# Mutating a helical minibinder against an iron-molybdenum cofactor biosynthesis domain

The target is a dinitrogenase iron-molybdenum cofactor biosynthesis domain-containing protein from Bacillota.

Target sequence: MKIALTLNGNTLESKVSDNYDTYQYLLVVSLPDMSSDIITKSETSSAKTVAQEIINLNCEGIITGKFHSQEAFDILADACVTRYLGVGYTGLEALELMNKRSLPLIRNFEGTNGCSGDHH

The starting design, an 83-residue minibinder: MDYSKLSPEELLALNLERFDEKLASLSSEELKREIREFKEEVYEDAKAEEGLSDEEFKESPSYHRLRRGFADLADEIEARRAQ

Predicted starting complex, target first:
Amino acid sequence: MKIALTLNGNTLESKVSDNYDTYQYLLVVSLPDMSSDIITKSETSSAKTVAQEIINLNCEGIITGKFHSQEAFDILADACVTRYLGVGYTGLEALELMNKRSLPLIRNFEGTNGCSGDHH
Amino acid sequence: MDYSKLSPEELLALNLERFDEKLASLSSEELKREIREFKEEVYEDAKAEEGLSDEEFKESPSYHRLRRGFADLADEIEARRAQ
Repeated sequence: MKIALTLNGNTLESKVSDNYDTYQYLLVVSLPDMSSDIITKSETSSAKTVAQEIINLNCEGIITGKFHSQEAFDILADACVTRYLGVGYTGLEALELMNKRSLPLIRNFEGTNGCSGDHH
Repeated sequence: MDYSKLSPEELLALNLERFDEKLASLSSEELKREIREFKEEVYEDAKAEEGLSDEEFKESPSYHRLRRGFADLADEIEARRAQ
């Protein structure tokens, strides 16, 4: 089973990114052995291309923060990649919570409701 | 059944029985693969029923309803496995 994580650093001791779109590092962890690969964000990466790469890597889920791209959220959801809300945890803490089924799911896109996304 | 007419809630209800019995026998990865395969089957059926190209289908109301329904189904199955 492969789980992607968006992190503020290049180790699982790093904090999960507050926002999917602004992550510094993408890690892919294979469970149960906890082997990891680091995928550094490039200048050509976008919210969409990163979502596609996660799917191409056969990740079952992603531990991340808030989505600001409806398209990236929908690409992951359409491929049945589970979105886990990991904000406030290190990558390792979030993985442990996910394994205990204690990590909240990101079931709905909320990114269009920035300050300009209200009912006006 | 014409899946292109179902709301996300109707698709969820219809398919929970289908996958509920598999929860005990399949891993999460196997279940997600089954959902993805079923989704592709439903997409092809709906696209053929409406006579649409791939590009036209992705812009159609049917695609948006079905995509939301499958996303909700997958998420609900994961929530049920947490119990």

The target's site has an acidic side (Glu60, Asp74, Asp78) and a basic side (Arg83, Arg101, Arg107), along with the small residues Ala77, Cys80 and Thr82. The binder meets it with helices 2 and 4.

Every structure and outcome here reflects a model's prediction of the interface, not an experiment. All mutations are in the binder, and each variant is compared with its parent, the best design so far.

## E29R

Glu29, on helix 2, only grazes the target's Met1 and Glu60. With arginine here, predicted binding is stronger, and the variant becomes the parent. Arg29 rests against target Glu60, and the likely benefit is that a positive charge replaces a negative one beside that carboxylate.

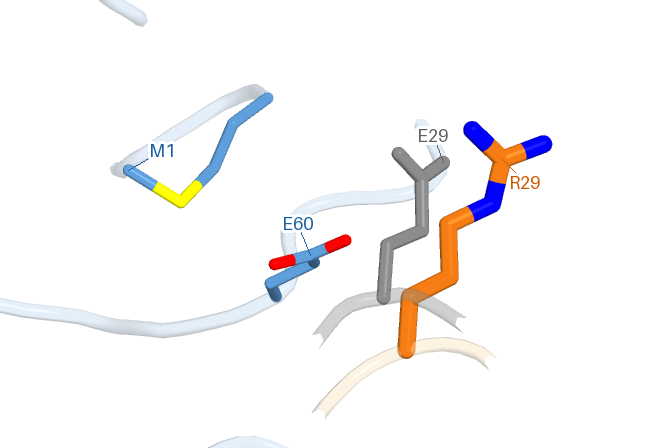
E29R near target Met1 and Glu60, with the old side chain in gray, the new one in orange and target residues in blue. These views use one predicted model apiece and draw its polar contacts as dashes; a bond that most other predictions lack is treated as absent in the text.

## A79F

Ala79, on helix 4, lies just within reach of the target's Leu105 and Arg107. Phenylalanine leaves predicted binding about the same, so the parent stays. Despite its size, the ring only brushes those same residues and apparently adds little buried surface.

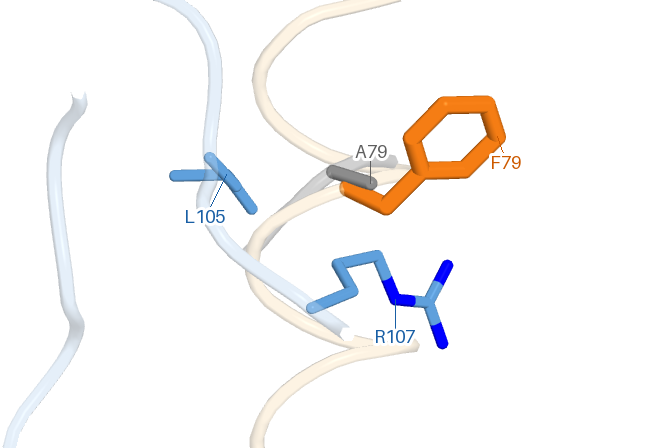
A79F with target Leu105 and Arg107.

## S62A

Ser62, on helix 4, makes no lasting contact with the target. The alanine variant performs on a par with the parent in silico and is set aside. Ala62 is equally uninvolved, suggesting that the hydroxyl matters little to the interface.

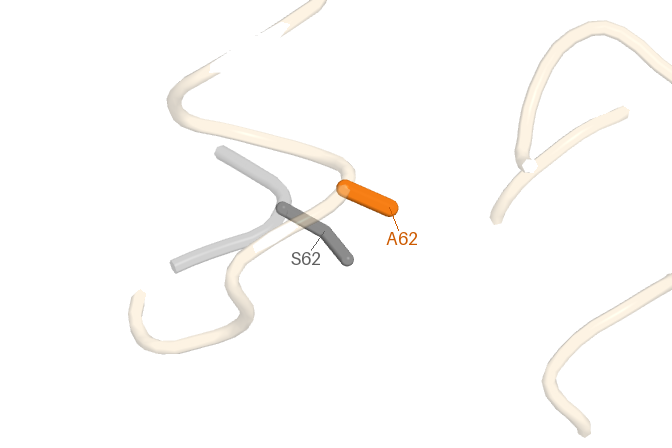
S62A, with no target residue close enough to show.

## K32R and V42I

On helix 2, Lys32 hydrogen-bonds to the backbone of target Glu60 and Cys80 and to Thr82, while leaning on Cys80. Val42 has no steady target partner. Together the mutations give a predicted loss, and neither is kept.

Arg32 retains the backbone bond to target Glu60 and adds a salt bridge there, but loses the hydrogen bonds to Cys80 and Thr82. Target Asp78 also swaps salt-bridge partners, from binder Arg67 to Lys39. Lysine's compact ammonium group may fit these acceptors better than a flat guanidinium, although V42I could contribute.

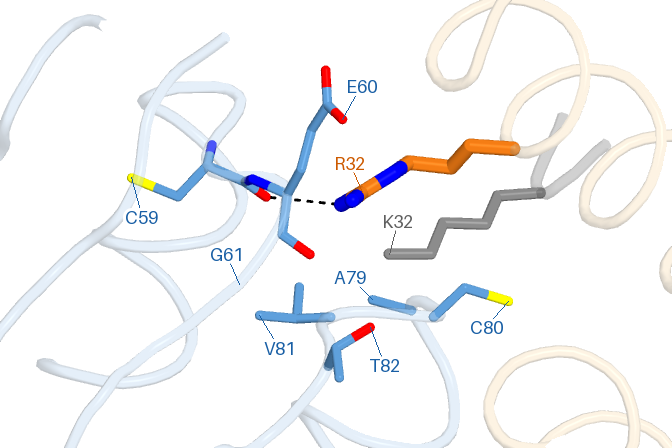
K32R among target residues including Glu60, Cys80 and Thr82.

## E50L

Glu50, on helix 2, does not steadily engage the target. Predicted binding is essentially unchanged with leucine, and the parent stands. Leu50 finds no partner either, which probably explains the indifference to charge here.

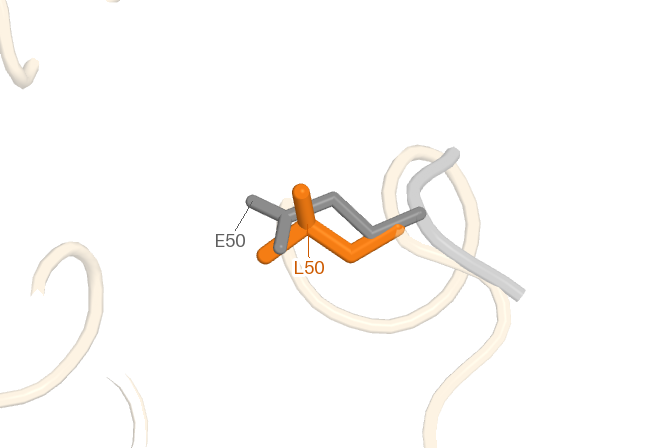
E50L, with no target residue nearby.

## R36I, F38Y and E50L

Of these helix 2 residues, Arg36 skims the target's Ala79 and Cys80, while Phe38 and Glu50 lack steady target contacts. The variant is expected to be a stronger binder, and all three mutations carry forward.

Ile36 now sits against target Cys80, a sensible match between nonpolar side chains, while Tyr38 and Leu50 remain off the interface. That contact is a plausible explanation, especially as E50L alone is neutral, but an effect of Tyr38 within the binder cannot be separated out.

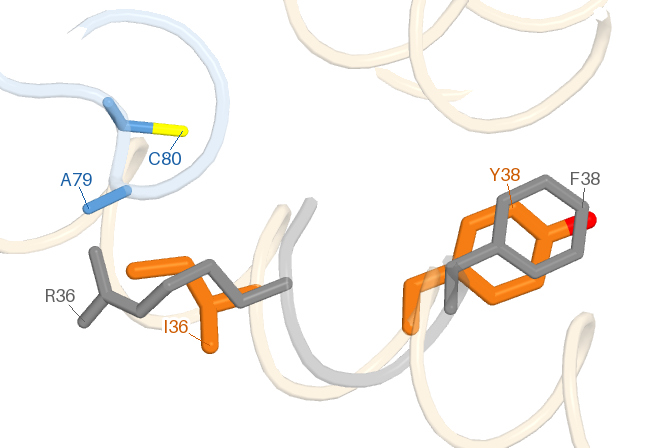
R36I and F38Y with target Ala79 and Cys80.

## D75M

Asp75, on helix 4, forms a salt bridge with target Arg83 and lies against Arg107. The methionine variant underperforms in silico and is dropped.

Met75 touches the target's Thr82, Leu105 and Arg107, but the salt bridge is gone. Binder Glu78 gains contact with target Thr82, while binder Arg81 stops resting on target Arg101. The extra packing apparently cannot repay the lost charge pair.

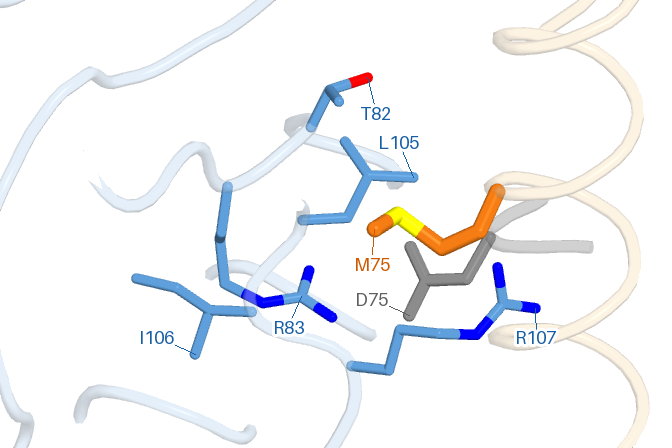
D75M with target residues including Thr82, Arg83, Leu105 and Arg107.

## L73F

Leu73 belongs to helix 4 but has no regular contact with the target. With phenylalanine, the design is more likely to bind, by the model, and becomes the parent.

Phe73 does not engage the target either, although binder Glu78 now settles against target Thr82. The ring may adjust how helix 4 sits within the binder; direct contacts do not explain the result.

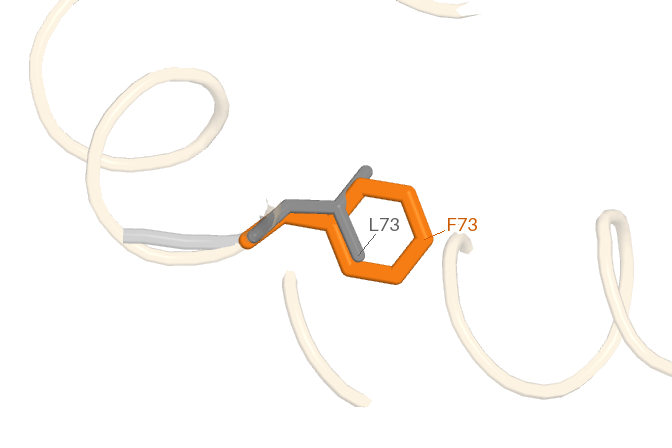
L73F, with no target residue in range.

## L23I and A79F

Leu23, on helix 1, is off the interface, and in this parent Ala79 rests on target Arg107. The pair brings a predicted gain, and both mutations are kept.

Ile23 stays off the interface, Phe79 only grazes target Leu105 and Arg107, and binder Arg81 no longer holds its charge close to target Arg101. Relief of that repulsion may help. A79F alone is neutral in an earlier parent, so the cause could be L23I, the combination or the changed background.

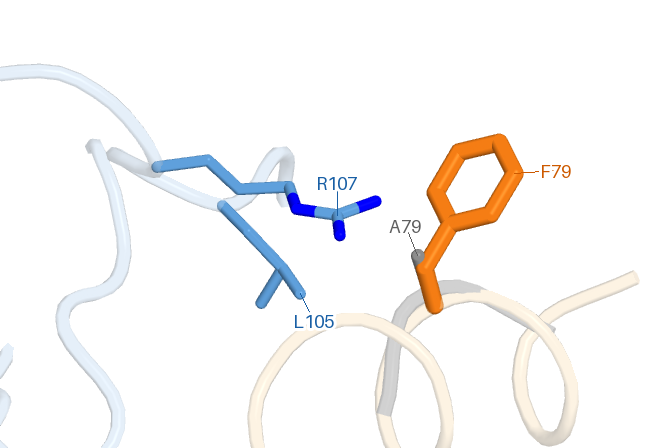
A79F beside target Leu105 and Arg107.

## R67Y

Arg67, on helix 4, forms salt bridges with the target's Asp74 and Asp78. Predicted binding is much weaker with tyrosine, so arginine stays.

Tyr67 lies against both aspartates and hydrogen-bonds to Asp74, while target Asp78 picks up a salt bridge from binder Lys39 and a hydrogen bond from binder Tyr43. Even with that help, a neutral ring seems a poor substitute for a cation serving neighboring acids.

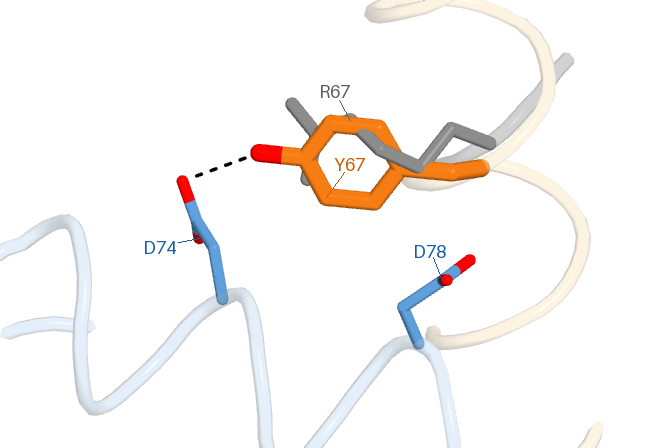
R67Y with target Asp74 and Asp78.

## R68Y, D72Q and R81W

Along helix 4, Arg68 hydrogen-bonds to target Asn108, Asp72 brushes target Arg107, and the backbone of Arg81 bonds to target Arg101. The result is a large predicted loss, and the parent is retained.

Tyr68 keeps only a glancing contact with target Asn108, whereas Gln72 gains hydrogen bonds to target Arg107 and Trp81 preserves the backbone bond. Losing the Asn108 bond may matter, but no single mutation can be blamed.

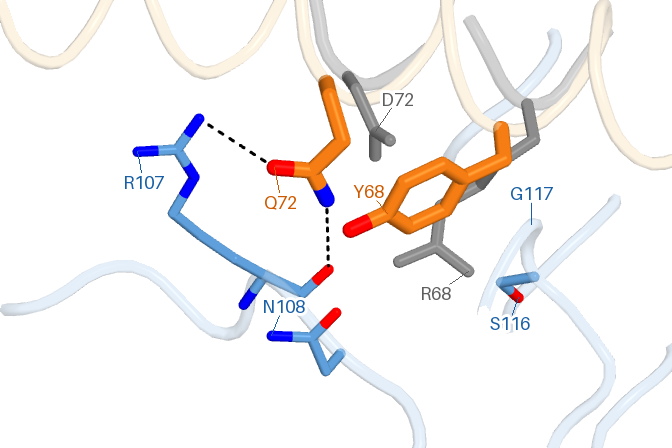
R68Y and D72Q with target Arg107, Asn108, Ser116 and Gly117.

## E76F

Glu76, on helix 4, makes a salt bridge with target Arg107. The phenylalanine variant is far less likely to bind, by the model, and is discarded. Phe76 finds no steady target contact, so the likely cost is a charge pair surrendered with nothing in return.

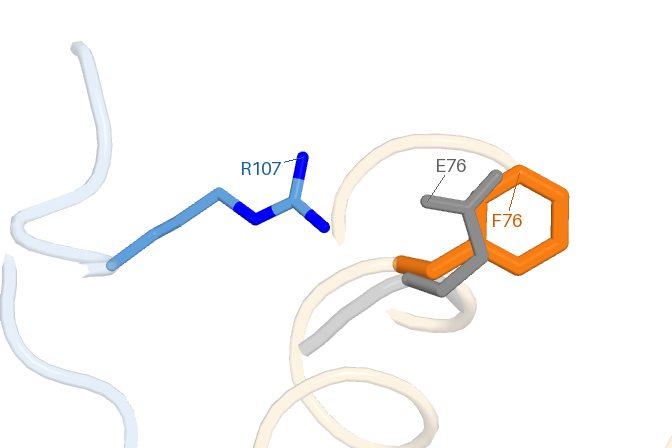
E76F with target Arg107.

## K32R, K39F and R65K

Lys32 bonds to the target's Glu60, Cys80 and Thr82, and Lys39, further along helix 2, to the backbone of target Asp78. Arg65, on helix 4, has no steady target partner. This variant underperforms severely in silico and is not kept.

The model cannot place the binder reliably, leaving no new contacts to interpret. Disturbing both lysines is a plausible cause, though the three mutations are not separated here.

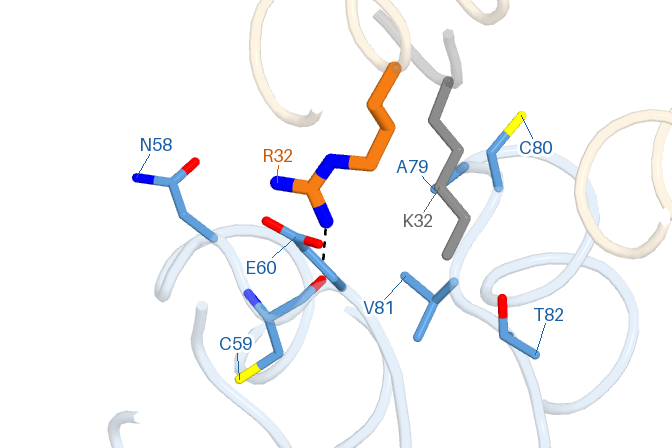
K32R with target residues including Glu60, Cys80 and Thr82.

## R29E, D72Q and E78D

In this parent, Arg29 forms a salt bridge with target Glu60. Asp72 lightly touches target Arg107, and Glu78 skims target Thr82, Tyr84 and Leu105. The variant is expected to be a much weaker binder and is rejected.

Glu29 puts a negative charge back beside target Glu60, Gln72 has no steady partner, and binder Asp75 stops packing against target Arg107. Binder Asp78 does hydrogen-bond to target Thr82. The charge reversal is the natural suspect, given E29R alone, but may not account for everything.

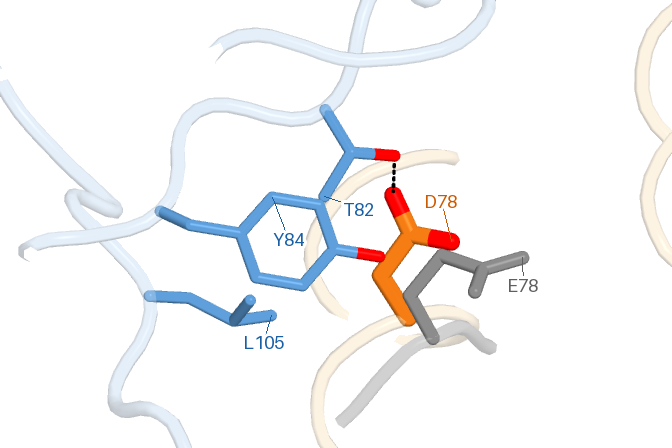
E78D with target Thr82, Tyr84 and Leu105.

## R29E and K32R

Arg29 pairs with the side chain of target Glu60, while Lys32 bonds to its backbone and to target Cys80 and Thr82. Mutating both makes predicted binding far weaker, and the parent stands.

Glu29 faces a like charge, and Arg32 merely leans on target Glu60 without the lysine's hydrogen bonds. Binder Arg68, Asp75 and Arg81 also lose contacts with target Asn108, Arg107 and Arg101, respectively, suggesting that the disturbance spreads to helix 4.

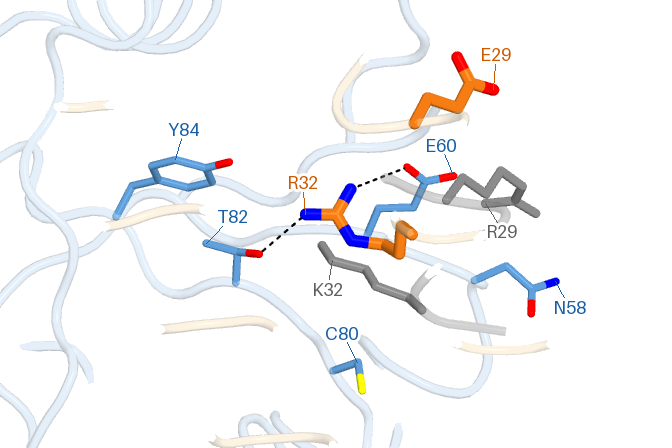
K32R and R29E with target residues including Glu60, Cys80 and Thr82.

## K39F

Lys39 donates a hydrogen bond to the backbone of target Asp78. Phenylalanine alone causes a large predicted loss and is not adopted.

Phe39 has no lasting target contact. Binder Arg68 loses its bond to target Asn108, and binder Arg81 comes near the like charge of target Arg101. The lysine probably helps set the binder's position through a bond that a phenyl ring cannot make.

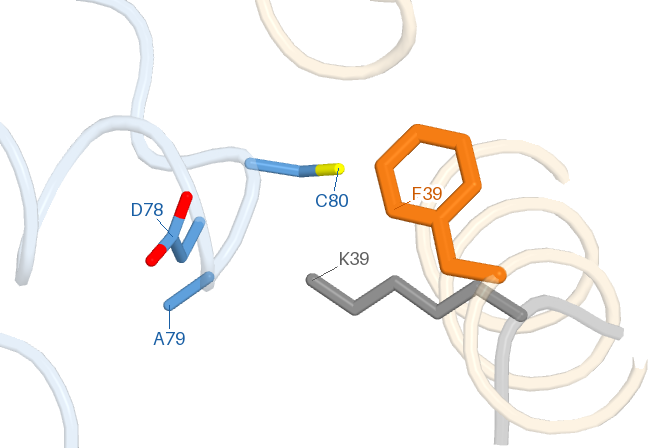
K39F with target Asp78, Ala79 and Cys80.

## K32R, D75T and F79Y

Lys32 supplies its hydrogen bonds around target Cys80, Asp75 pairs with target Arg83, and Phe79 grazes target Leu105 and Arg107. By the model, this variant is much less likely to bind, so it goes no further.

No trustworthy arrangement of the complex emerges. Earlier variants point toward positions 32 and 75, but there are no contacts to confirm that inference.

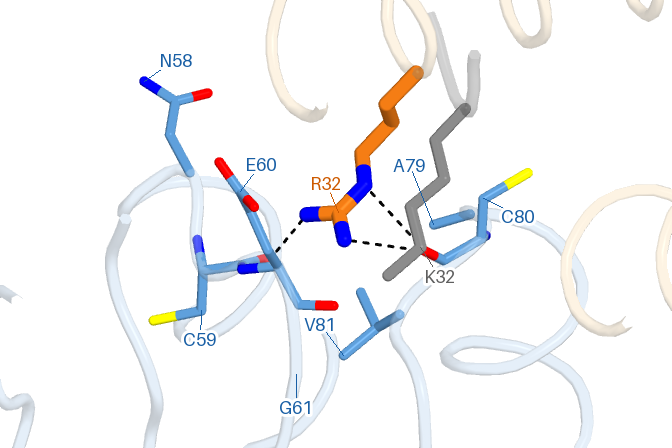
K32R near target residues including Glu60, Ala79 and Cys80.

## K32I, A74T and D75S

Lys32 and helix 4's Ala74 both lie against target Cys80, the lysine adding its hydrogen bonds, while Asp75 bridges to target Arg83. The variant underperforms by a wide margin in silico and is dropped.

Again the binder's placement is too uncertain to read. Isoleucine's side chain cannot donate hydrogen bonds, serine lacks aspartate's charge, and threonine might crowd target Cys80; any of these could contribute.

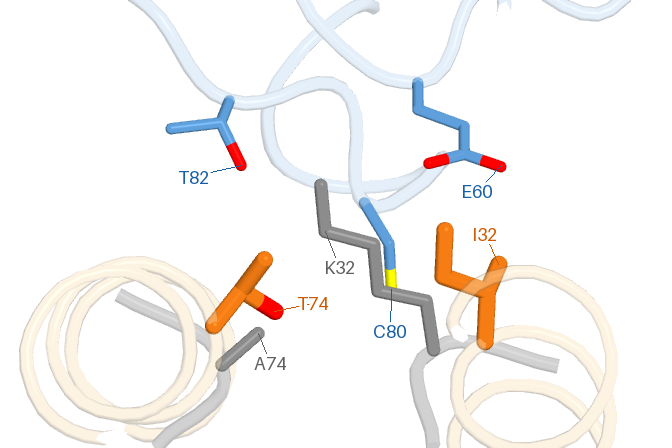
K32I and A74T with target Glu60, Cys80 and Thr82.

## The final design

The best design is the variant that adds L23I and A79F to E29R, R36I, F38Y, E50L and L73F. Its predicted binding is far stronger than the starting design's, and its interface is modelled with confidence.

Final sequence: MDYSKLSPEELLALNLERFDEKIASLSSRELKREIIEYKEEVYEDAKAELGLSDEEFKESPSYHRLRRGFADFADEIEFRRAQ

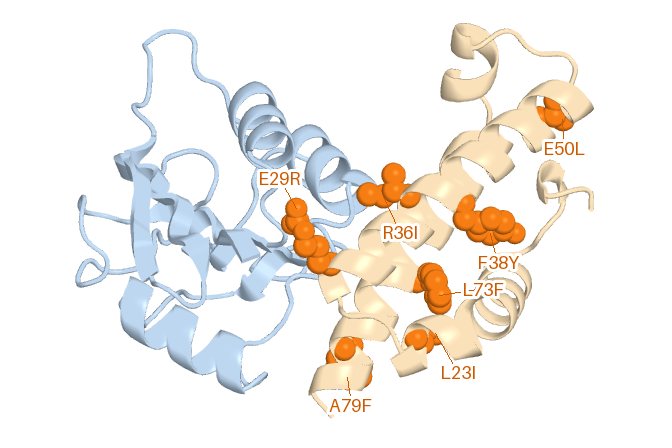
The final complex, with the target in pale blue, the binder in pale orange and side chains that differ from the start as orange spheres.

## What this target wants from a binder

The predictions favor matched charges. Facing the acidic side, they prefer binder Arg29 at target Glu60, binder Arg67 at target Asp74 and Asp78, and binder Lys39 at the Asp78 backbone. Binder Lys32 appears well suited to target Glu60, Cys80 and Thr82: every variant replacing it is a predicted loss, though none changes it alone. Facing the basic side, the predictions favor binder Asp75 at target Arg83 and binder Glu76 at target Arg107.

Nonpolar contacts in the best design are modest, with binder Ile36 and Ala74 on target Cys80 and binder Ala71 on target Ala77. Positions off the interface can also bring a predicted gain, as L73F shows. What to avoid, by the model, is an acid beside target Glu60, or trading the binder's salt-bridging and hydrogen-bonding charges for hydrophobic or aromatic bulk, even when the replacement touches more of the target.